# Fitting a nanobody to a nucleotidyltransferase surface

How can a binder cover exposed hydrophobic side chains while accommodating the charges beside them? That is the problem at this site on a nucleotidyltransferase family protein from Nocardiaceae, where a loop bearing leucine, valine, proline and arginine adjoins a helix of mixed aromatic, aliphatic and acidic residues.

Target sequence: MTVGHRSAVVLAAGDSRRLGVPKQLLPYRETTLLGATLDMVRSCGFDQIVMTLGKDAEAVRDQVDLAGLDAIEVEDSGSGCGSSLRSAVAAVDRRAGGLVLFLGDQPGIATSTVRRLLTQAEDGEGTSAQIVVTRYRGHAGHPFWLDRSVFPAVIRLRGDKGLWKLIASGRFGTATLEVDTAVPPDVDTWDDYLDLLSAAPT

Starting nanobody: EVQLVESGGGLVQPGGSLRLSCAASGYTGSFLAMGWYRQAPGKGREFVAAITLLGITFYADSVKGRFTISRDNSKNTVYLQMNSLRAEDTAVYYCAADSPDPRDSEYWGQGTQVTVSS

Numbering runs sequentially along each chain, without an antibody scheme. All structures and outcomes are computed, and none is confirmed by experiment.

Initially, the binder's CDR2 and framework cover the target loop from Leu19 to Thr32. CDR1 meets the helix around the target's Trp190, and CDR3 spans both regions. Each round modifies the best design so far, called the current lead.

## Round 1: L54Y + D104T

Seemingly, this variant's predicted affinity is far lower than the starting design's. The binder's Leu54, in CDR2, originally rests against the target's Pro27, Thr31 and Thr32, while Asp104 in CDR3 has no stable contact. Tyrosine may suit that surface poorly, but the variant has no reliable placement, and neither change is tested alone. The starting design stays.

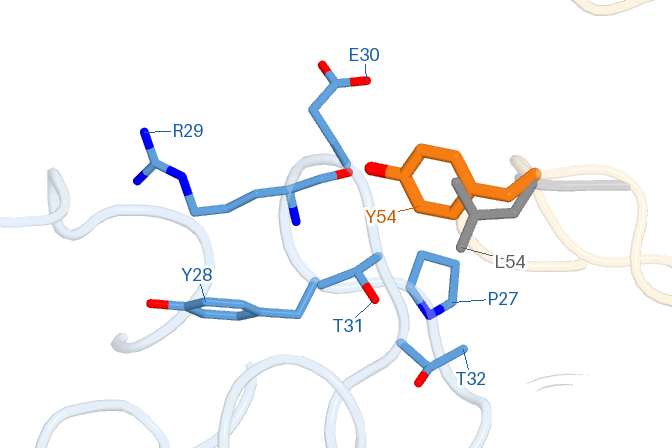
L54Y, overlaid on the earlier pose near target Pro27, Thr31 and Thr32, with the old side chain gray, the new one orange and the target blue. The close-ups each come from a single predicted structure, whose polar contacts are dashed; the text counts only contacts that most of the models share.

## Round 2: P102R + D104Q

Incorporating P102R + D104Q is predicted to boost affinity. In CDR3, Pro102 touches the target's Asp191 and Leu194; arginine keeps the Leu194 contact and forms a salt bridge with Asp195. The binder's Ser105 also gains a hydrogen bond to target Trp190. Gln104 finds no lasting partner, so charge pairing is the plausible, though unisolated, cause. Both changes enter the current lead.

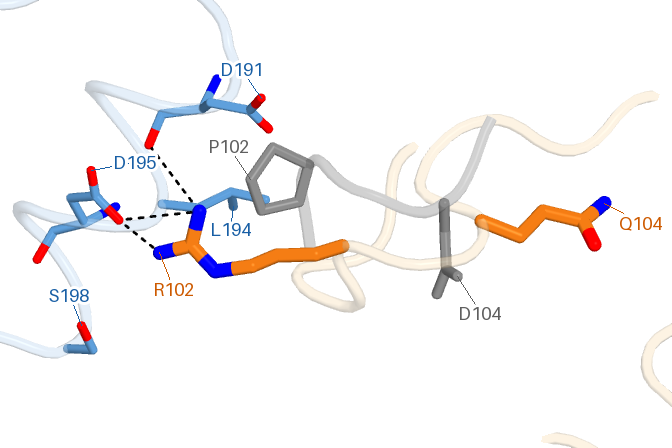
P102R + D104Q near target Asp191, Leu194 and Asp195, with the old binder overlaid on the new pose.

## Round 3: L54F + S99E + E106M

This variant looks like a far worse binder in the prediction, and is dropped. It replaces the binder's Leu54, puts a charge where Ser99 grazes target Trp190 and Leu194, and removes Glu106's salt bridge with target Arg18. Either CDR3 change could be costly, but no dependable arrangement emerges to separate the causes.

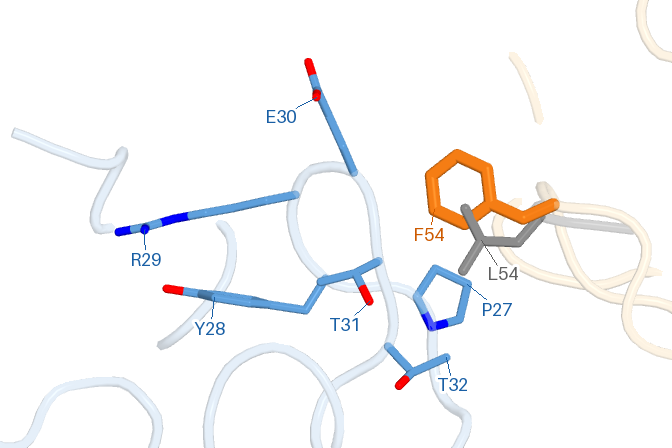
L54F beside target Pro27, Glu30, Thr31 and Thr32.

## Round 4: A97D

With A97D, modelled engagement likely fades sharply. The binder's Ala97, at the base of CDR3, only brushes the target's Leu19, and the variant's placement is uncertain. A carboxylate here may lose water without finding a partner, or disturb the loop's shape. Alanine stays.

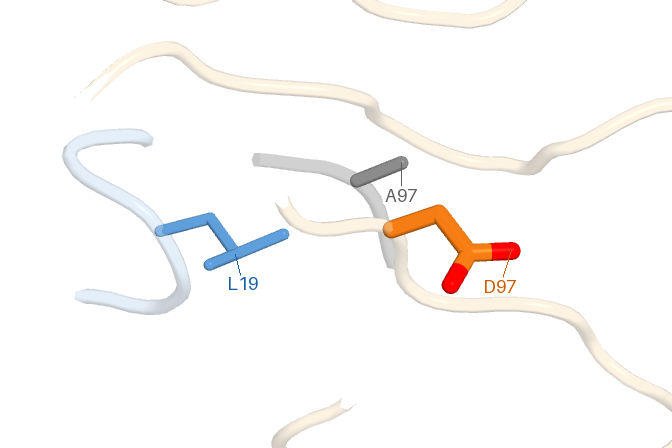
A97D beside target Leu19.

## Round 5: D98L

The predicted effect of D98L is improved engagement. The binder's Asp98 lies against the target's Arg18, Leu19 and Trp190, forming a salt bridge with Arg18. Leucine gives up the bridge but keeps those neighbors, and the binder's Glu106 and Trp108 now also reach Leu19. Covering this largely nonpolar patch apparently outweighs the lost ion pair. D98L joins the current lead.

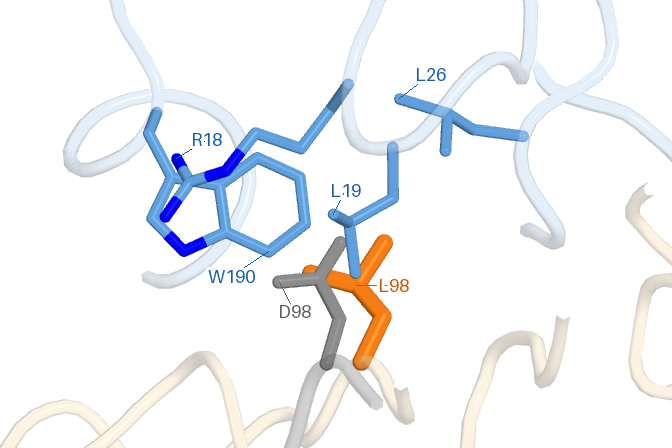
D98L among target Arg18, Leu19, Leu26 and Trp190.

## Round 6: R103D

Seemingly, the R103D variant's predicted affinity is about the same as the current lead's. Neither arginine nor aspartate at this CDR3 position holds a contact with the target, which probably explains why reversing the charge matters so little. The change is not kept.

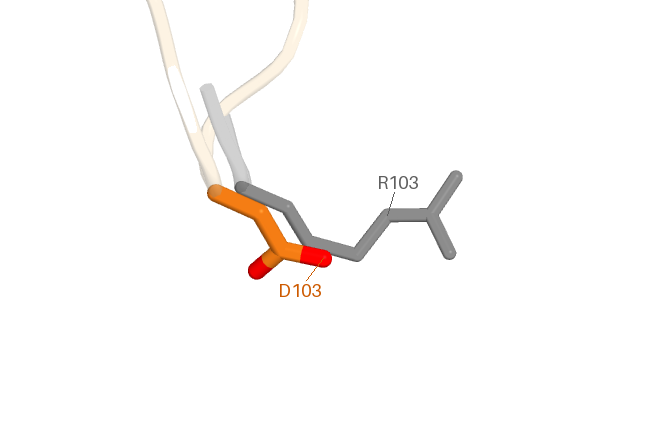
R103D, with no target residue close enough to be drawn.

## Round 7: P100T

Incorporating P100T is expected to leave affinity essentially unaltered. The binder's Pro100 skims target Leu194 and Leu197, whereas threonine settles against Leu194. Meanwhile, the binder's Ser105 switches its hydrogen bond from target Trp190 to Arg18, and Leu32 leaves target Pro27. These exchanges seem to cancel, and proline stays.

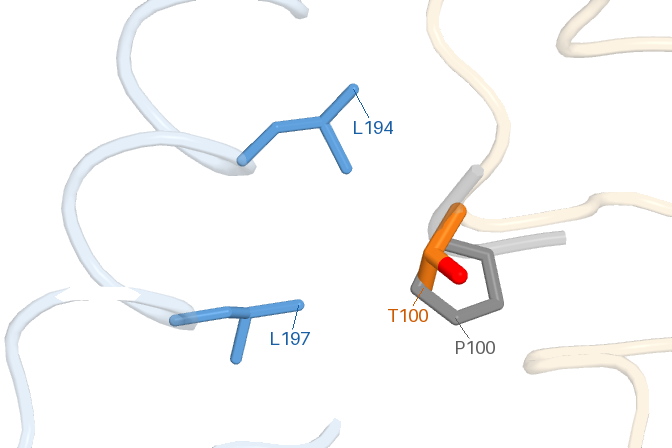
P100T near target Leu194 and Leu197.

## Round 8: A33I + F58T

This variant looks like neither a better nor a worse binder in the prediction. In CDR1, Ala33 hardly reaches target Val21, but isoleucine contacts both Val21 and Leu19. In CDR2, Phe58 covers target Val21, Pro22 and Leu25; threonine instead hydrogen-bonds to the backbone of Gly20. Nonpolar contact gained at one position may offset its loss at the other. Neither change is kept.

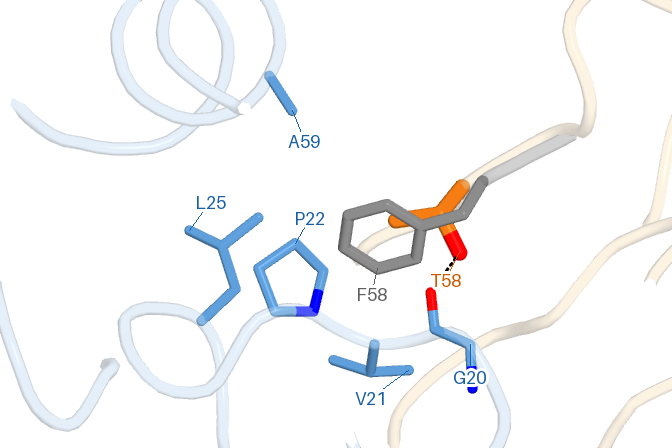
F58T near target Gly20, Val21, Pro22 and Leu25.

## Round 9: L53I + F58T

With L53I + F58T, modelled engagement likely remains steady. In CDR2, Ile53 meets target Pro27 more fully than leucine does. Thr58 bonds to the target's Gly20 backbone and touches Pro22, while the binder's Ile56 takes up Leu25. Neighbors seem able to compensate for the missing ring, but the current lead stands.

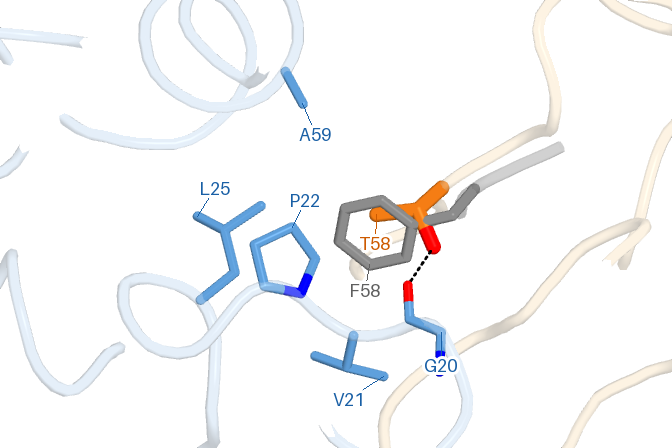
F58T beside target Gly20, Val21, Pro22 and Leu25.

## Round 10: L32M + L54H + S105W

The predicted effect of these changes is greatly reduced engagement, so they are discarded. In the current lead, Leu32 of CDR1 spans target Pro27, Trp190, Tyr193 and Leu197, Leu54 also meets Pro27, and Ser105 bonds to target Trp190. All these fits are altered together, and with no trustworthy complex, the cause stays open.

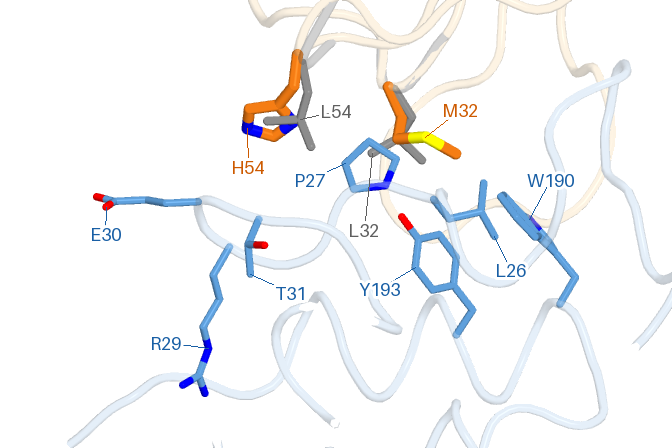
L54H + L32M, overlaid on the earlier pose near target Pro27, Thr31, Trp190 and Tyr193.

## Round 11: L98H

Seemingly, the L98H variant's predicted affinity is far lower, and it finds no convincing position on the target. The binder's Leu98 fits among target Arg18, Leu19 and Trp190. Histidine's rigid, polar ring probably offers neither leucine's nonpolar fit nor aspartate's charge pairing. Leucine stays.

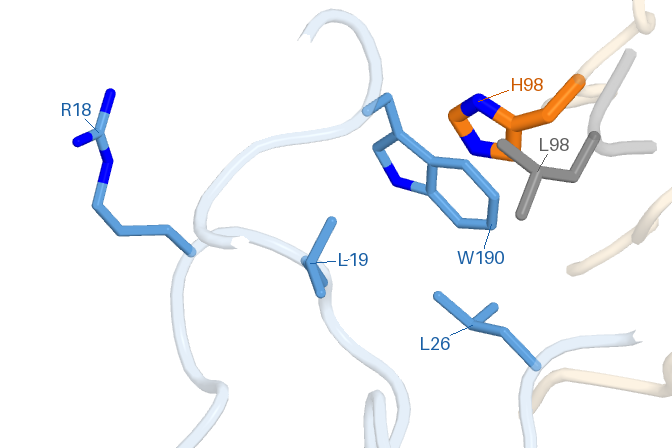
L98H among target Arg18, Leu19, Leu26 and Trp190.

## Round 12: L54F + F58S

Incorporating L54F + F58S is expected to make little difference to affinity. The binder's Phe54 keeps target Pro27 and exchanges Thr31 and Thr32 for Glu30. Ser58 trades nonpolar contacts for hydrogen bonds to target Arg17 and the Gly20 backbone. Phenylalanine can therefore be accommodated at binder position 54, so it need not explain round 3. The current lead stands.

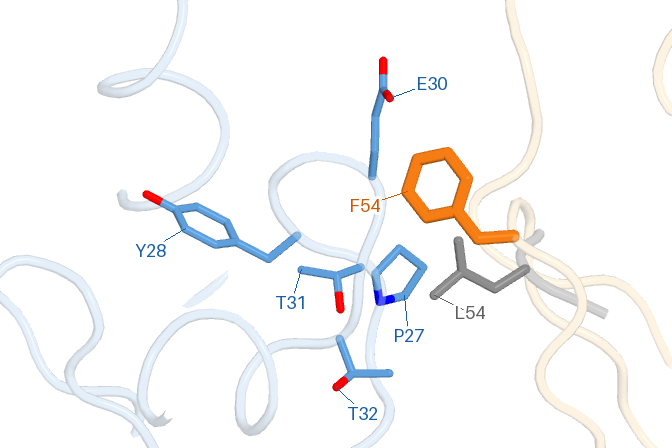
L54F near target Pro27, Glu30, Thr31 and Thr32.

## Round 13: L32Y

The L32Y variant looks like a worse binder in the prediction. Tyrosine retains target Pro27, Tyr193 and Leu197 but loses Trp190. The binder's Ser105 also leaves its hydrogen bond to Trp190 for one to Arg18, and Ala96 loses target Leu19. The larger ring may fit this junction of loop and helix less closely. Leucine stays.

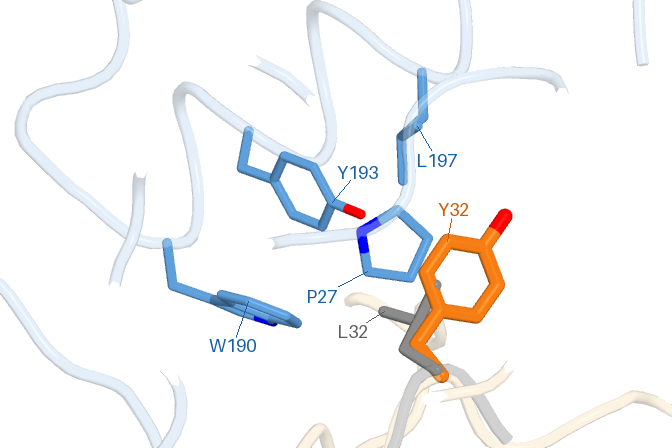
L32Y near target Pro27, Trp190, Tyr193 and Leu197.

## Round 14: A33I + S99G + P100Y

With these changes, modelled engagement likely intensifies. The binder's Ile33 makes fuller contact with target Val21, and Tyr100 lies against target Leu197, which proline only skims. Gly99, like serine, stays at the margin of target Trp190 and Leu194. Added nonpolar contact may outweigh the binder's Ser105 releasing Trp190, although no change is isolated. All three enter the current lead.

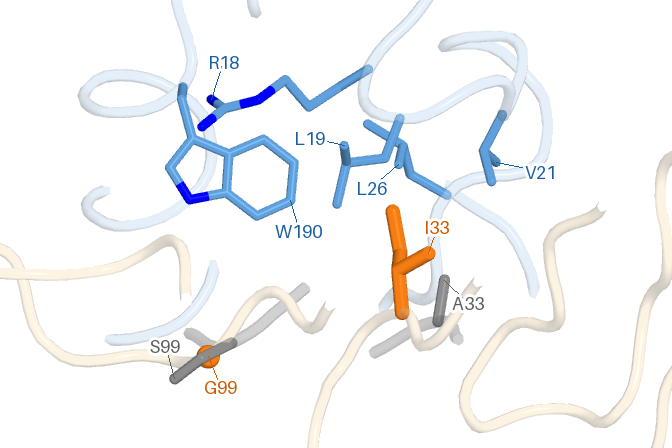
A33I + S99G near target Leu19, Val21 and Trp190.

## Round 15: F58T + R103D

The predicted effect of this pair is reduced engagement. Thr58 again exchanges the ring's contacts for a bond to the target's Gly20 backbone, and the binder's Asp103 has no steady partner. Similar exchanges cost nothing overall in rounds 8 and 9, so any value of the ring seems to depend on context. The pair is dropped.

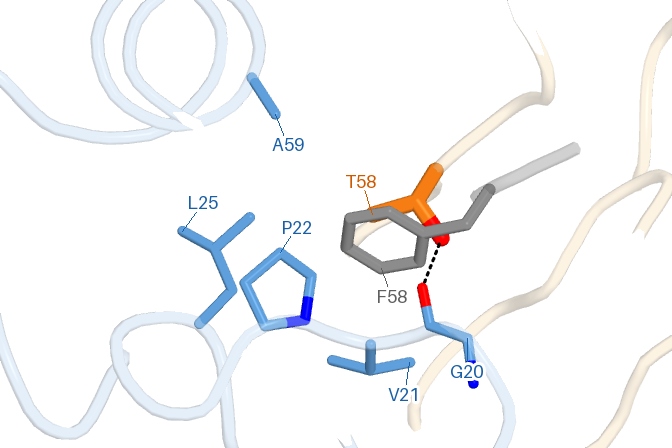
F58T alongside target Gly20, Val21, Pro22 and Leu25.

## Round 16: F58T + R103D + S105K

Seemingly, this variant's predicted affinity about matches the current lead's. The binder's Thr58 and Asp103 behave as before, while Lys105 gives up serine's faint contact with target Arg18 and Trp190. Comparison with round 15 suggests that S105K offsets the loss. The binder's Ile33 now reaches Arg18, but the contacts offer no clear explanation. Nothing is carried forward.

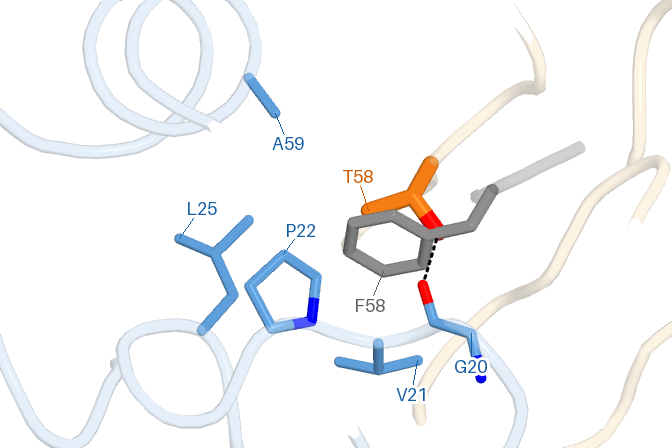
F58T with target Gly20, Val21, Pro22 and Leu25.

## Round 17: G29Y + F58T + R103D

Incorporating these changes is predicted to reduce affinity. Position 29 in CDR1 has no stable target contact as either glycine or tyrosine. The remaining contacts shift as in round 15, with the binder's Thr58 bonding to target Gly20, so the extra ring apparently recovers nothing. The current lead stands.

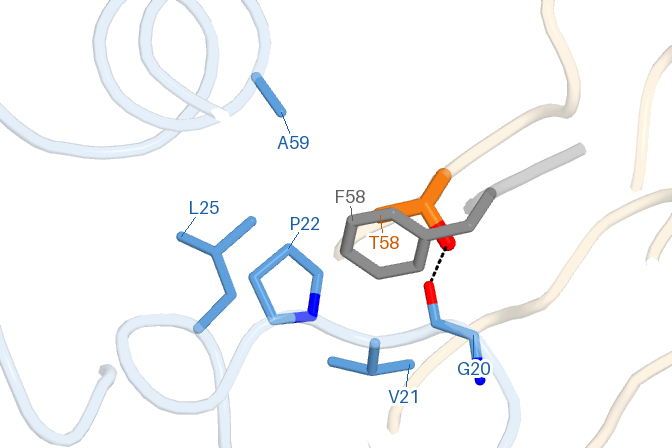
F58T next to target Gly20, Val21, Pro22 and Leu25.

## What this target wants from a binder

The best design comes from round 14 and carries A33I + D98L + S99G + P100Y + P102R + D104Q. Its interface is modelled with confidence, and it is predicted to bind far better than the start.

Final nanobody: EVQLVESGGGLVQPGGSLRLSCAASGYTGSFLIMGWYRQAPGKGREFVAAITLLGITFYADSVKGRFTISRDNSKNTVYLQMNSLRAEDTAVYYCAALGYDRRQSEYWGQGTQVTVSS

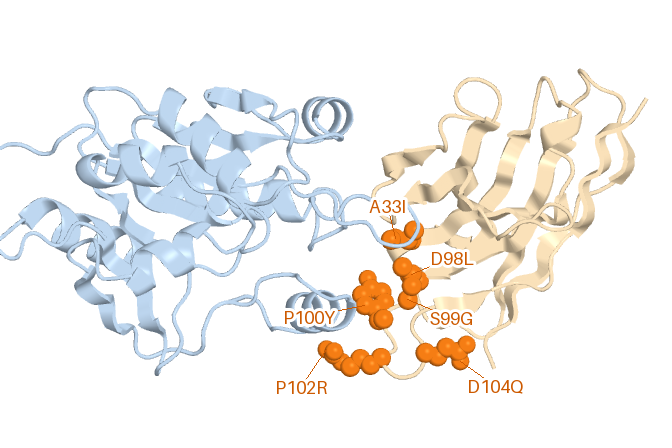
The whole final complex, with the target pale blue, the binder pale orange and side chains that differ from the start as orange spheres.

The predictions favor a nonpolar center. The clearest case is binder Leu98 against target Arg18, Leu19 and Trp190, with Leu32 covering Trp190 and Leu197. Binder Ile33 on target Val21 and Tyr100 on target Leu197 are favored as part of a combination. In CDR2, Leu54 and Phe58 cover the target loop; some combinations tolerate replacing them, but none is predicted to do better.

Charges appear to belong at the edges, with partners: binder Arg102 with target Asp195, and binder Glu106 with target Arg18. The predictions argue against aspartate at binder position 97, histidine at 98 and tyrosine at 32, and show no gain from changing positions 29 and 103, which lie off the interface.